The target was a bacterial Smr domain-containing protein, possibly represented here by a single domain, and the binder was an antibody Fv.

Target sequence: MDLHTFAPRDLPDVVRDYLEECVTHGFREVRLIHGRGTGTQRRIVRSVLTGNPLVESFADAPPERGGWGATVVRLREGPHTAHKDR

Starting design: VH: QVQLVQSGGGVVQPRRSLRLSCAASGFLFITRGMHWVRQAPGKGLEWVAVILHDGSNKYYADSVKGRFTVSRDNSKNTLYLQMNSLRAEDTSVYYCARNLHPTGLLPEEEGTLSTWGQGTLVTVSS VL: QPVLTQPPSASGSPGQRVTISCSGSSSNIGSMGVNWYQQLPGTAPKLLIYSNNKRPSGVPDRFSGSKSGTSASLAISGLQSEDEAVYYCAAGDSSNPYVAVFGGGTKLTVL

The two are predicted to dock like this:
Amino acid sequence: MDLHTFAPRDLPDVVRDYLEECVTHGFREVRLIHGRGTGTQRRIVRSVLTGNPLVESFADAPPERGGWGATVVRLREGPHTAHKDR
Amino acid sequence: QVQLVQSGGGVVQPRRSLRLSCAASGFLFITRGMHWVRQAPGKGLEWVAVILHDGSNKYYADSVKGRFTVSRDNSKNTLYLQMNSLRAEDTSVYYCARNLHPTGLLPEEEGTLSTWGQGTLVTVSS
Amino acid sequence: QPVLTQPPSASGSPGQRVTISCSGSSSNIGSMGVNWYQQLPGTAPKLLIYSNNKRPSGVPDRFSGSKSGTSASLAISGLQSEDEAVYYCAAGDSSNPYVAVFGGGTKLTVL
Repeated sequence: MDLHTFAPRDLPDVVRDYLEECVTHGFREVRLIHGRGTGTQRRIVRSVLTGNPLVESFADAPPERGGWGATVVRLREGPHTAHKDR
Repeated sequence: QVQLVQSGGGVVQPRRSLRLSCAASGFLFITRGMHWVRQAPGKGLEWVAVILHDGSNKYYADSVKGRFTVSRDNSKNTLYLQMNSLRAEDTSVYYCARNLHPTGLLPEEEGTLSTWGQGTLVTVSS
Repeated sequence: QPVLTQPPSASGSPGQRVTISCSGSSSNIGSMGVNWYQQLPGTAPKLLIYSNNKRPSGVPDRFSGSKSGTSASLAISGLQSEDEAVYYCAAGDSSNPYVAVFGGGTKLTVL
């Protein structure tokens, strides 16, 4: 998901909403594009991810997928998607 | 409780202008694309316009291009349709509608209109 | 002319099964998910089916959808008098996935 167009104050709500939708649709891995800039968006995004119960782990994207300008998020399997994925 | 509450319709003379409003609640407005769809009396649905979540990308039906402008105020959770140079054929019930998912989540489900406003009648007559 | 083609009318008796067809092209129905909207008399349209065959919460399972190639179908089983409405098919287009194109609508009469 490209986060460049969102104001920093909105990022926590946008990221939470997006991750909930992703889990509902059975996604296990997502990429959040926040850019390199001053690192402000990256810090906000990673702070939200640390506190989010849907998040198993996260890391900088590999260089070919955006490097530290993007964060790859691994999602915990949700109750509804676990039944559908089998 | 996703809701879209519309206002701003009425009777207006040709070549005049109206602005329609659509107030949103019960969802995160800034993540969703928003649409206008109209229906002339006794006719089918006609898609009019879409504005993406950030307000930067807008698309219009050829029938309204250059005359209508879709906009949004994300601080007020409100969608607008500015209708200029109105014609008799613009007489319709105008609906606002919300995309089902956040923009870009499921590309094949883009343009799925999950929640509709109640509609507002615009009558263009002399 | 509507981009998607539907029969202008359909009818059935209570308890019967009715199908409504929708024909498009490779750029819309052939490439994008098909949606169906129900419009009861005097009301706003309501999403009935999305992504070809998915039902939103609150839509009874007697409503079902399918797609084959560039054609789609809405089926209504156990027909009830309250199903009397206009039904629209819709899809996006692969050239611009953010727009919607509609069928002309099918007026369903319950006999």

The site combined a loop around T5 and F6 with a helical surface bearing the acids D10, D13, D17 and E21, beside the rings of Y18, H25 and F27. Numbering runs sequentially along each chain; binder residues are marked heavy or light, and unmarked residues are the target's. All structures and binding outcomes described here came from computation, and none was measured.

## Variant 1: heavy 28 and 101

The heavy chain received L to V at position 28, where leucine lay against D13, V14 and D17, and H to R at position 101, where histidine hydrogen-bonded to E21 and H25. Predicted binding was essentially unchanged, so the starting design remained the incumbent, the best so far. Arginine formed a salt bridge with E21 while valine retained only D17, so a gain may have offset a loss.

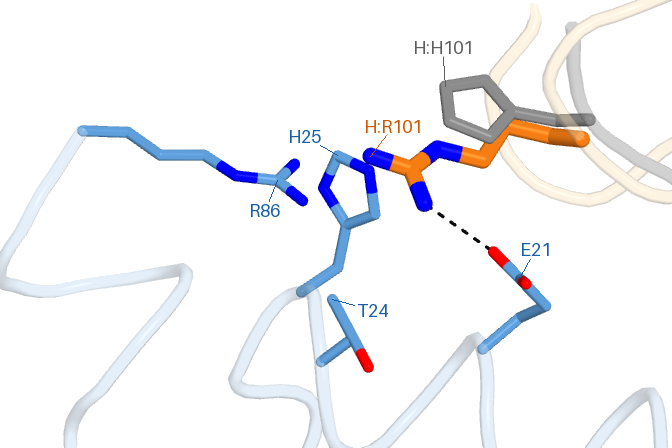
Heavy H to R at position 101 near E21, T24 and H25, with the old side chain gray, the new one orange and target residues blue. Here and below, any dashes link polar atoms that lie close in one sampled model; only those that persist from model to model count as bonds in the text.

## Variant 2: heavy 53, 54 and 105

The heavy swaps were H to Q at position 53, D to H at position 54 and L to V at position 105. Histidine had touched F6, aspartate T5, and leucine Y18, E21 and F27. The variant was predicted to bind worse. It could not be placed reliably on the target, leaving the cause unresolved.

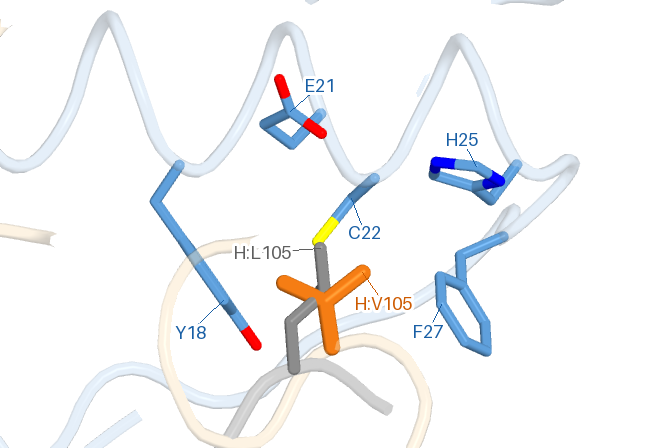
Heavy L to V at position 105, with target Y18, E21 and F27.

## Variant 3: heavy 53 and 105

Heavy H to L at position 53, beside F6, accompanied heavy L to R at position 105, beside Y18, E21 and F27. The calculation disfavored the pair. Without a dependable model of the complex, neither swap could be singled out.

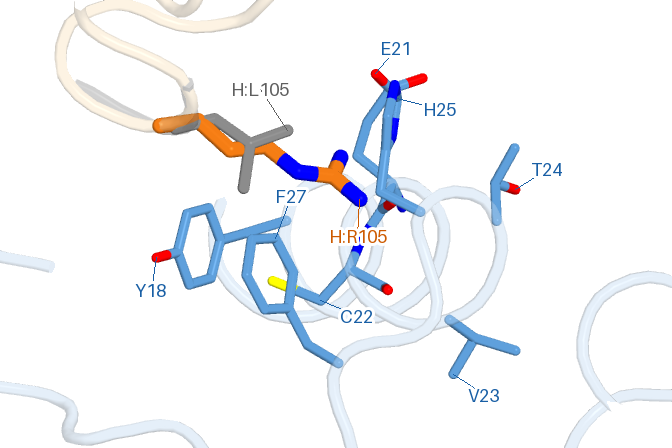
Heavy L to R at position 105, overlaid on the earlier design's pose near target Y18, E21 and F27.

## Variant 4: heavy 54 and 106

Heavy D to Y at position 54 replaced a residue touching only T5, and heavy L to F at position 106 replaced one resting against H25 and F27. This variant was predicted to bind far better and became the incumbent.

Tyrosine lay against T5, F6 and D10, and hydrogen-bonded to D10 and the A7 backbone. Phenylalanine kept the leucine's partners, while heavy T31, P102 and T103 gained contact with Y18. Replacing an acid near D10 with a hydrogen-bonding ring plausibly helped, although the two swaps were not tested separately.

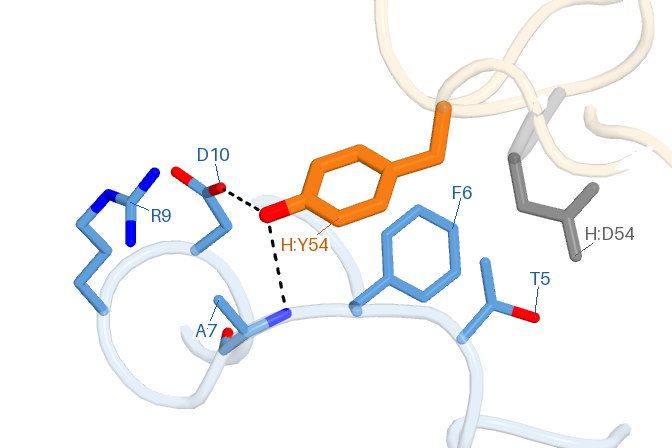
Heavy D to Y at position 54, with target T5, F6, A7 and D10.

## Variant 5: heavy 28 and 53

Heavy L to Q at position 28 altered a contact with D13 and D17, and heavy H to Y at position 53 altered one with T5 and F6. Together they were predicted to weaken binding greatly. No trustworthy arrangement emerged to show why.

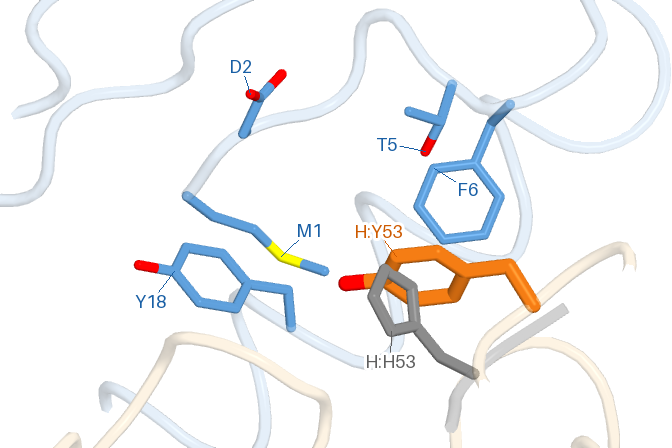
Heavy H to Y at position 53, with target M1, T5 and F6.

## Variant 6: heavy 54 and 102, light 50

Heavy Y to Q at position 54 replaced the ring bonded to A7 and D10, and heavy P to L at position 102 replaced a proline against Y18 and E21. Light Y to R at position 50 changed a framework residue with no stable target contact. The calculation strongly disfavored the combination.

Glutamine reached only T5, whereas leucine kept the proline's partners and added M1. Losing the heavy Y54 ring and its hydrogen bonds was the likeliest cost, though neighboring contacts with Y18 also disappeared.

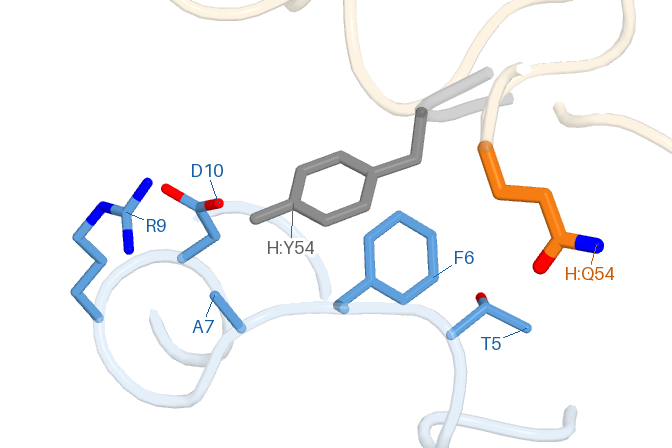
Heavy Y to Q at position 54, with target T5, F6, A7 and D10.

## Variant 7: heavy 28, 102 and 105

The heavy chain took L to H at position 28, P to V at position 102 and L to G at position 105. The first residue had touched D13 and D17, the second Y18 and E21, and the third M1, E21 and C22. The set was predicted to strengthen binding, and all three swaps were carried forward.

Histidine added a hydrogen bond to D17. Valine met M1, F6 and D17 and bonded through its backbone to E21, while glycine merely grazed M1 and Y18. A polar donor probably suited the acidic helix, and removing proline and a bulky leucine may have let the loop resettle.

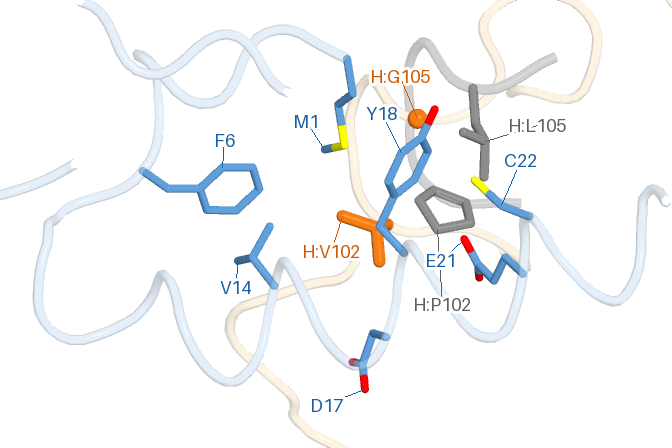
Heavy P to V at position 102 and L to G at position 105, with target M1, F6, Y18 and E21.

## Variant 8: heavy 32, 107 and 111

Heavy R to K at position 32 changed a residue salt-bridged to D17 and E21. Heavy P to K at position 107 and G to A at position 111 involved no lasting target contacts. Predicted binding stayed level, and the incumbent stood. Lysine bridged only to E21, suggesting that the bridge to D17 was dispensable or compensated elsewhere.

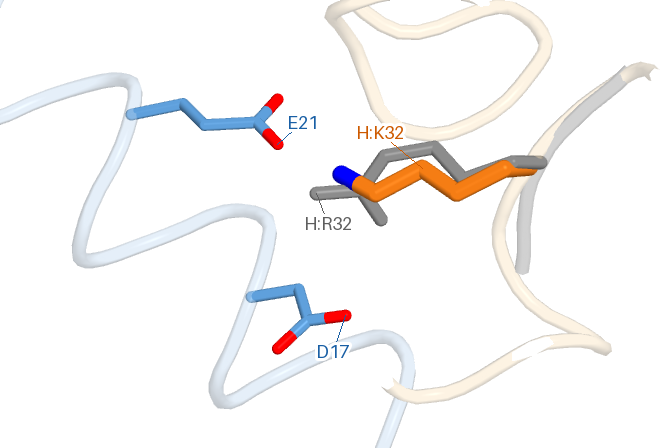
Heavy R to K at position 32, with target D17 and E21.

## Variant 9: heavy 101 and 106, light 54

Heavy H to K at position 101 replaced a hydrogen-bond partner of E21, and heavy F to H at position 106 replaced a ring now spanning Y18, E21, C22, H25 and F27. Light K to T at position 54 changed a residue that brushed H25. The variant was predicted to bind worse.

The new lysine hydrogen-bonded to H25 instead of E21, and threonine made no consistent contact. Heavy H106 bonded to E21 but lost C22 and F27, so a polar ring may have fitted that nonpolar patch less well.

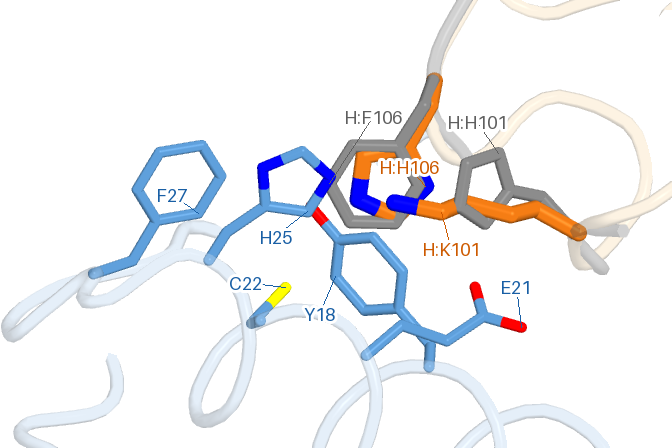
Heavy F to H at position 106 and H to K at position 101, with target E21, C22, H25 and F27.

## Variant 10: heavy 105 and 106

Heavy G to A at position 105, close to M1 and Y18, came with heavy F to T at position 106, on the patch around C22 and F27. These swaps were predicted to weaken binding. Alanine settled against M1 and Y18, but threonine only skimmed E21, and heavy R32 lost its bridge to E21. Threonine was probably too small to cover the patch.

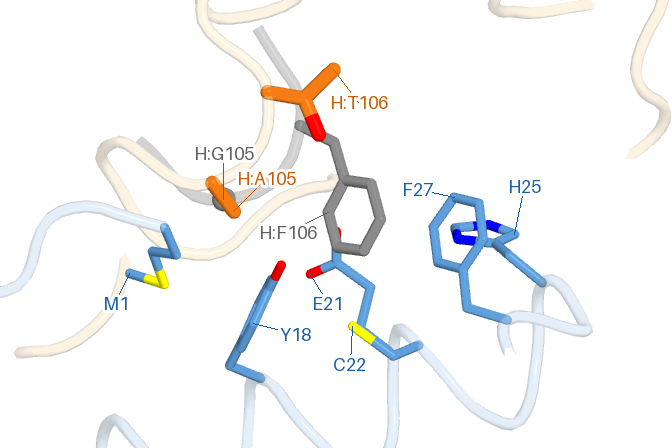
Heavy F to T at position 106 and G to A at position 105, with target M1, Y18, C22 and F27.

## Variant 11: heavy 32, 99 and 111

Heavy R to K at position 32, the partner of D17 and E21, was combined with heavy N to T at position 99 and G to A at position 111, both lacking steady target contact. The calculation favored this variant, which became the incumbent.

Lysine kept the E21 bridge and heavy V102 gained Y18, but both had also happened in variant 8. The difference lay in having threonine at heavy 99 and keeping proline at heavy 107. Neither residue engaged the target, so contacts did not explain the gain.

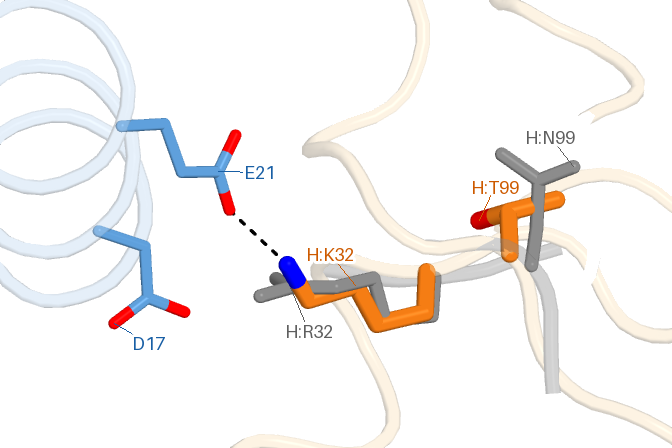
Heavy R to K at position 32 and N to T at position 99, with target D17 and E21.

## Variant 12: heavy 54 and 106

Heavy Y to F at position 54 removed the hydroxyl from the residue bonded to A7 and D10, while heavy F to Y at position 106 added one to the ring against C22 and its neighbors. The variant was predicted to bind far worse.

Heavy F54 lost both hydrogen bonds and scarcely reached T5. Heavy Y106 bonded to H25 and the E21 backbone but left C22. The hydroxyl at heavy 54 had probably anchored its ring, though either swap could have contributed.

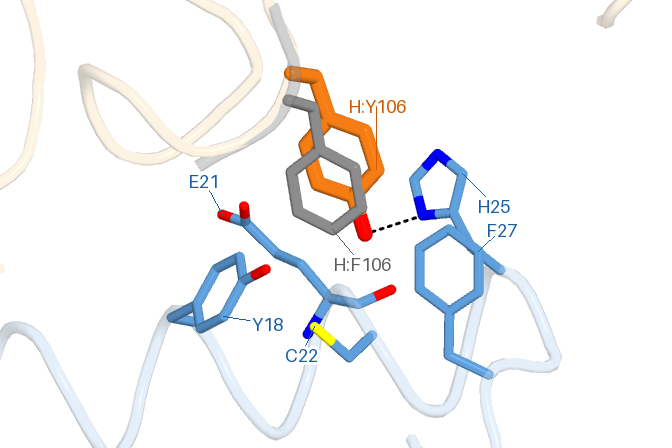
Heavy F to Y at position 106, with target Y18, E21, C22, H25 and F27.

## Variant 13: heavy 100 and 101

Heavy L to I at position 100 changed a residue in marginal contact with E21, and heavy H to D at position 101 changed one hydrogen-bonded to it. The pair was strongly disfavored by the calculation. Repulsion between aspartate and E21 was a plausible cause, but there was no reliable structure to check it against.

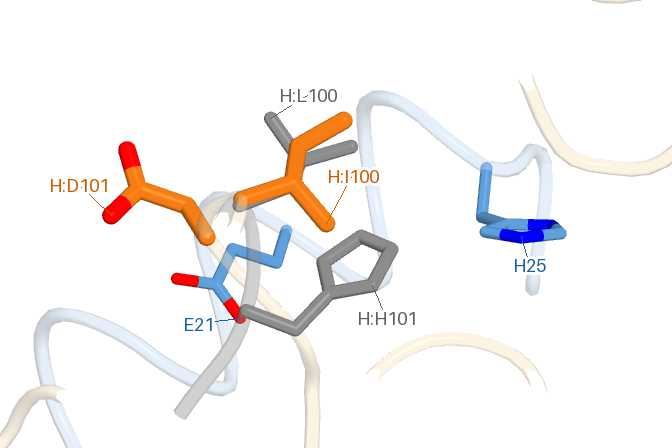
Heavy H to D at position 101 and L to I at position 100, overlaid on the earlier design's pose near target E21 and H25.

## Variant 14: heavy 106, light 51

Heavy F to K at position 106 replaced the ring covering Y18, E21, C22, H25 and F27, and light S to G at position 51 replaced a serine at the edge of H25. The result was predicted to bind worse. Lysine only brushed F27, and glycine held no contact. A flexible, charged side chain was probably a poor substitute for a broad nonpolar face.

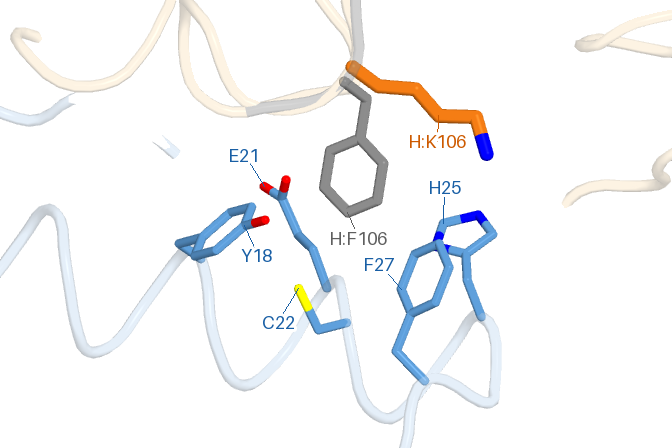
Heavy F to K at position 106, with target Y18, C22, H25 and F27.

## Variant 15: heavy 54, 102 and 105

Three heavy swaps restored starting residues: Y to D at position 54, V to P at position 102 and G to L at position 105. Tyrosine had engaged F6, A7 and D10; valine M1, F6, D17, Y18 and E21; and glycine almost nothing. The reversal was predicted to weaken binding greatly. The binding geometry was uncertain, but the outcome agreed with variants 4 and 7.

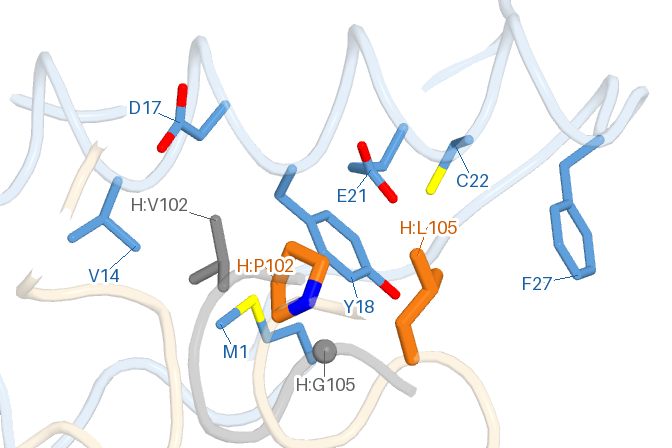
Heavy V to P at position 102 and G to L at position 105, with target M1, D17, Y18 and E21.

## The resulting interface

Variant 11 was the best design overall and was predicted to bind far better than the start, with a confidently modelled interface. Its new residues were heavy H28, K32, Y54, T99, V102, G105, F106 and A111.

Final sequence: VH: QVQLVQSGGGVVQPRRSLRLSCAASGFHFITKGMHWVRQAPGKGLEWVAVILHYGSNKYYADSVKGRFTVSRDNSKNTLYLQMNSLRAEDTSVYYCARTLHVTGGFPEEEATLSTWGQGTLVTVSS VL: QPVLTQPPSASGSPGQRVTISCSGSSSNIGSMGVNWYQQLPGTAPKLLIYSNNKRPSGVPDRFSGSKSGTSASLAISGLQSEDEAVYYCAAGDSSNPYVAVFGGGTKLTVL

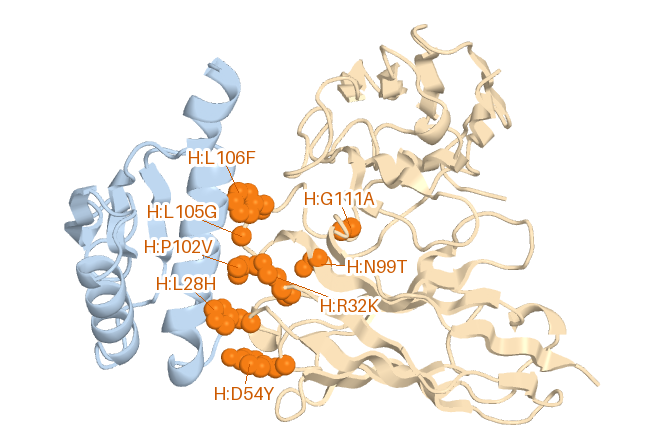
The final complex, with the target pale blue, the binder pale orange and side chains that differ from the start as orange spheres.

The predictions favored two distinct aromatic anchors: tyrosine at heavy 54, hydrogen-bonding to D10 and the A7 backbone, and phenylalanine at heavy 106, covering Y18, C22, H25 and F27. Along the acidic helix they favored hydrogen-bond donors or positive charges, with histidine at heavy 28 facing D17, and lysine at heavy 32 and histidine at heavy 101 facing E21. A compact valine at heavy 102, accompanied by glycine at heavy 105, completed the nonpolar contact.

The disfavored variants pointed to what to avoid: losing the tyrosine at heavy 54, placing small, polar or charged residues at heavy 106, putting an acid at heavy 101, or replacing heavy H53 beside F6. Because every variant combined swaps, these preferences for individual positions remained inferences.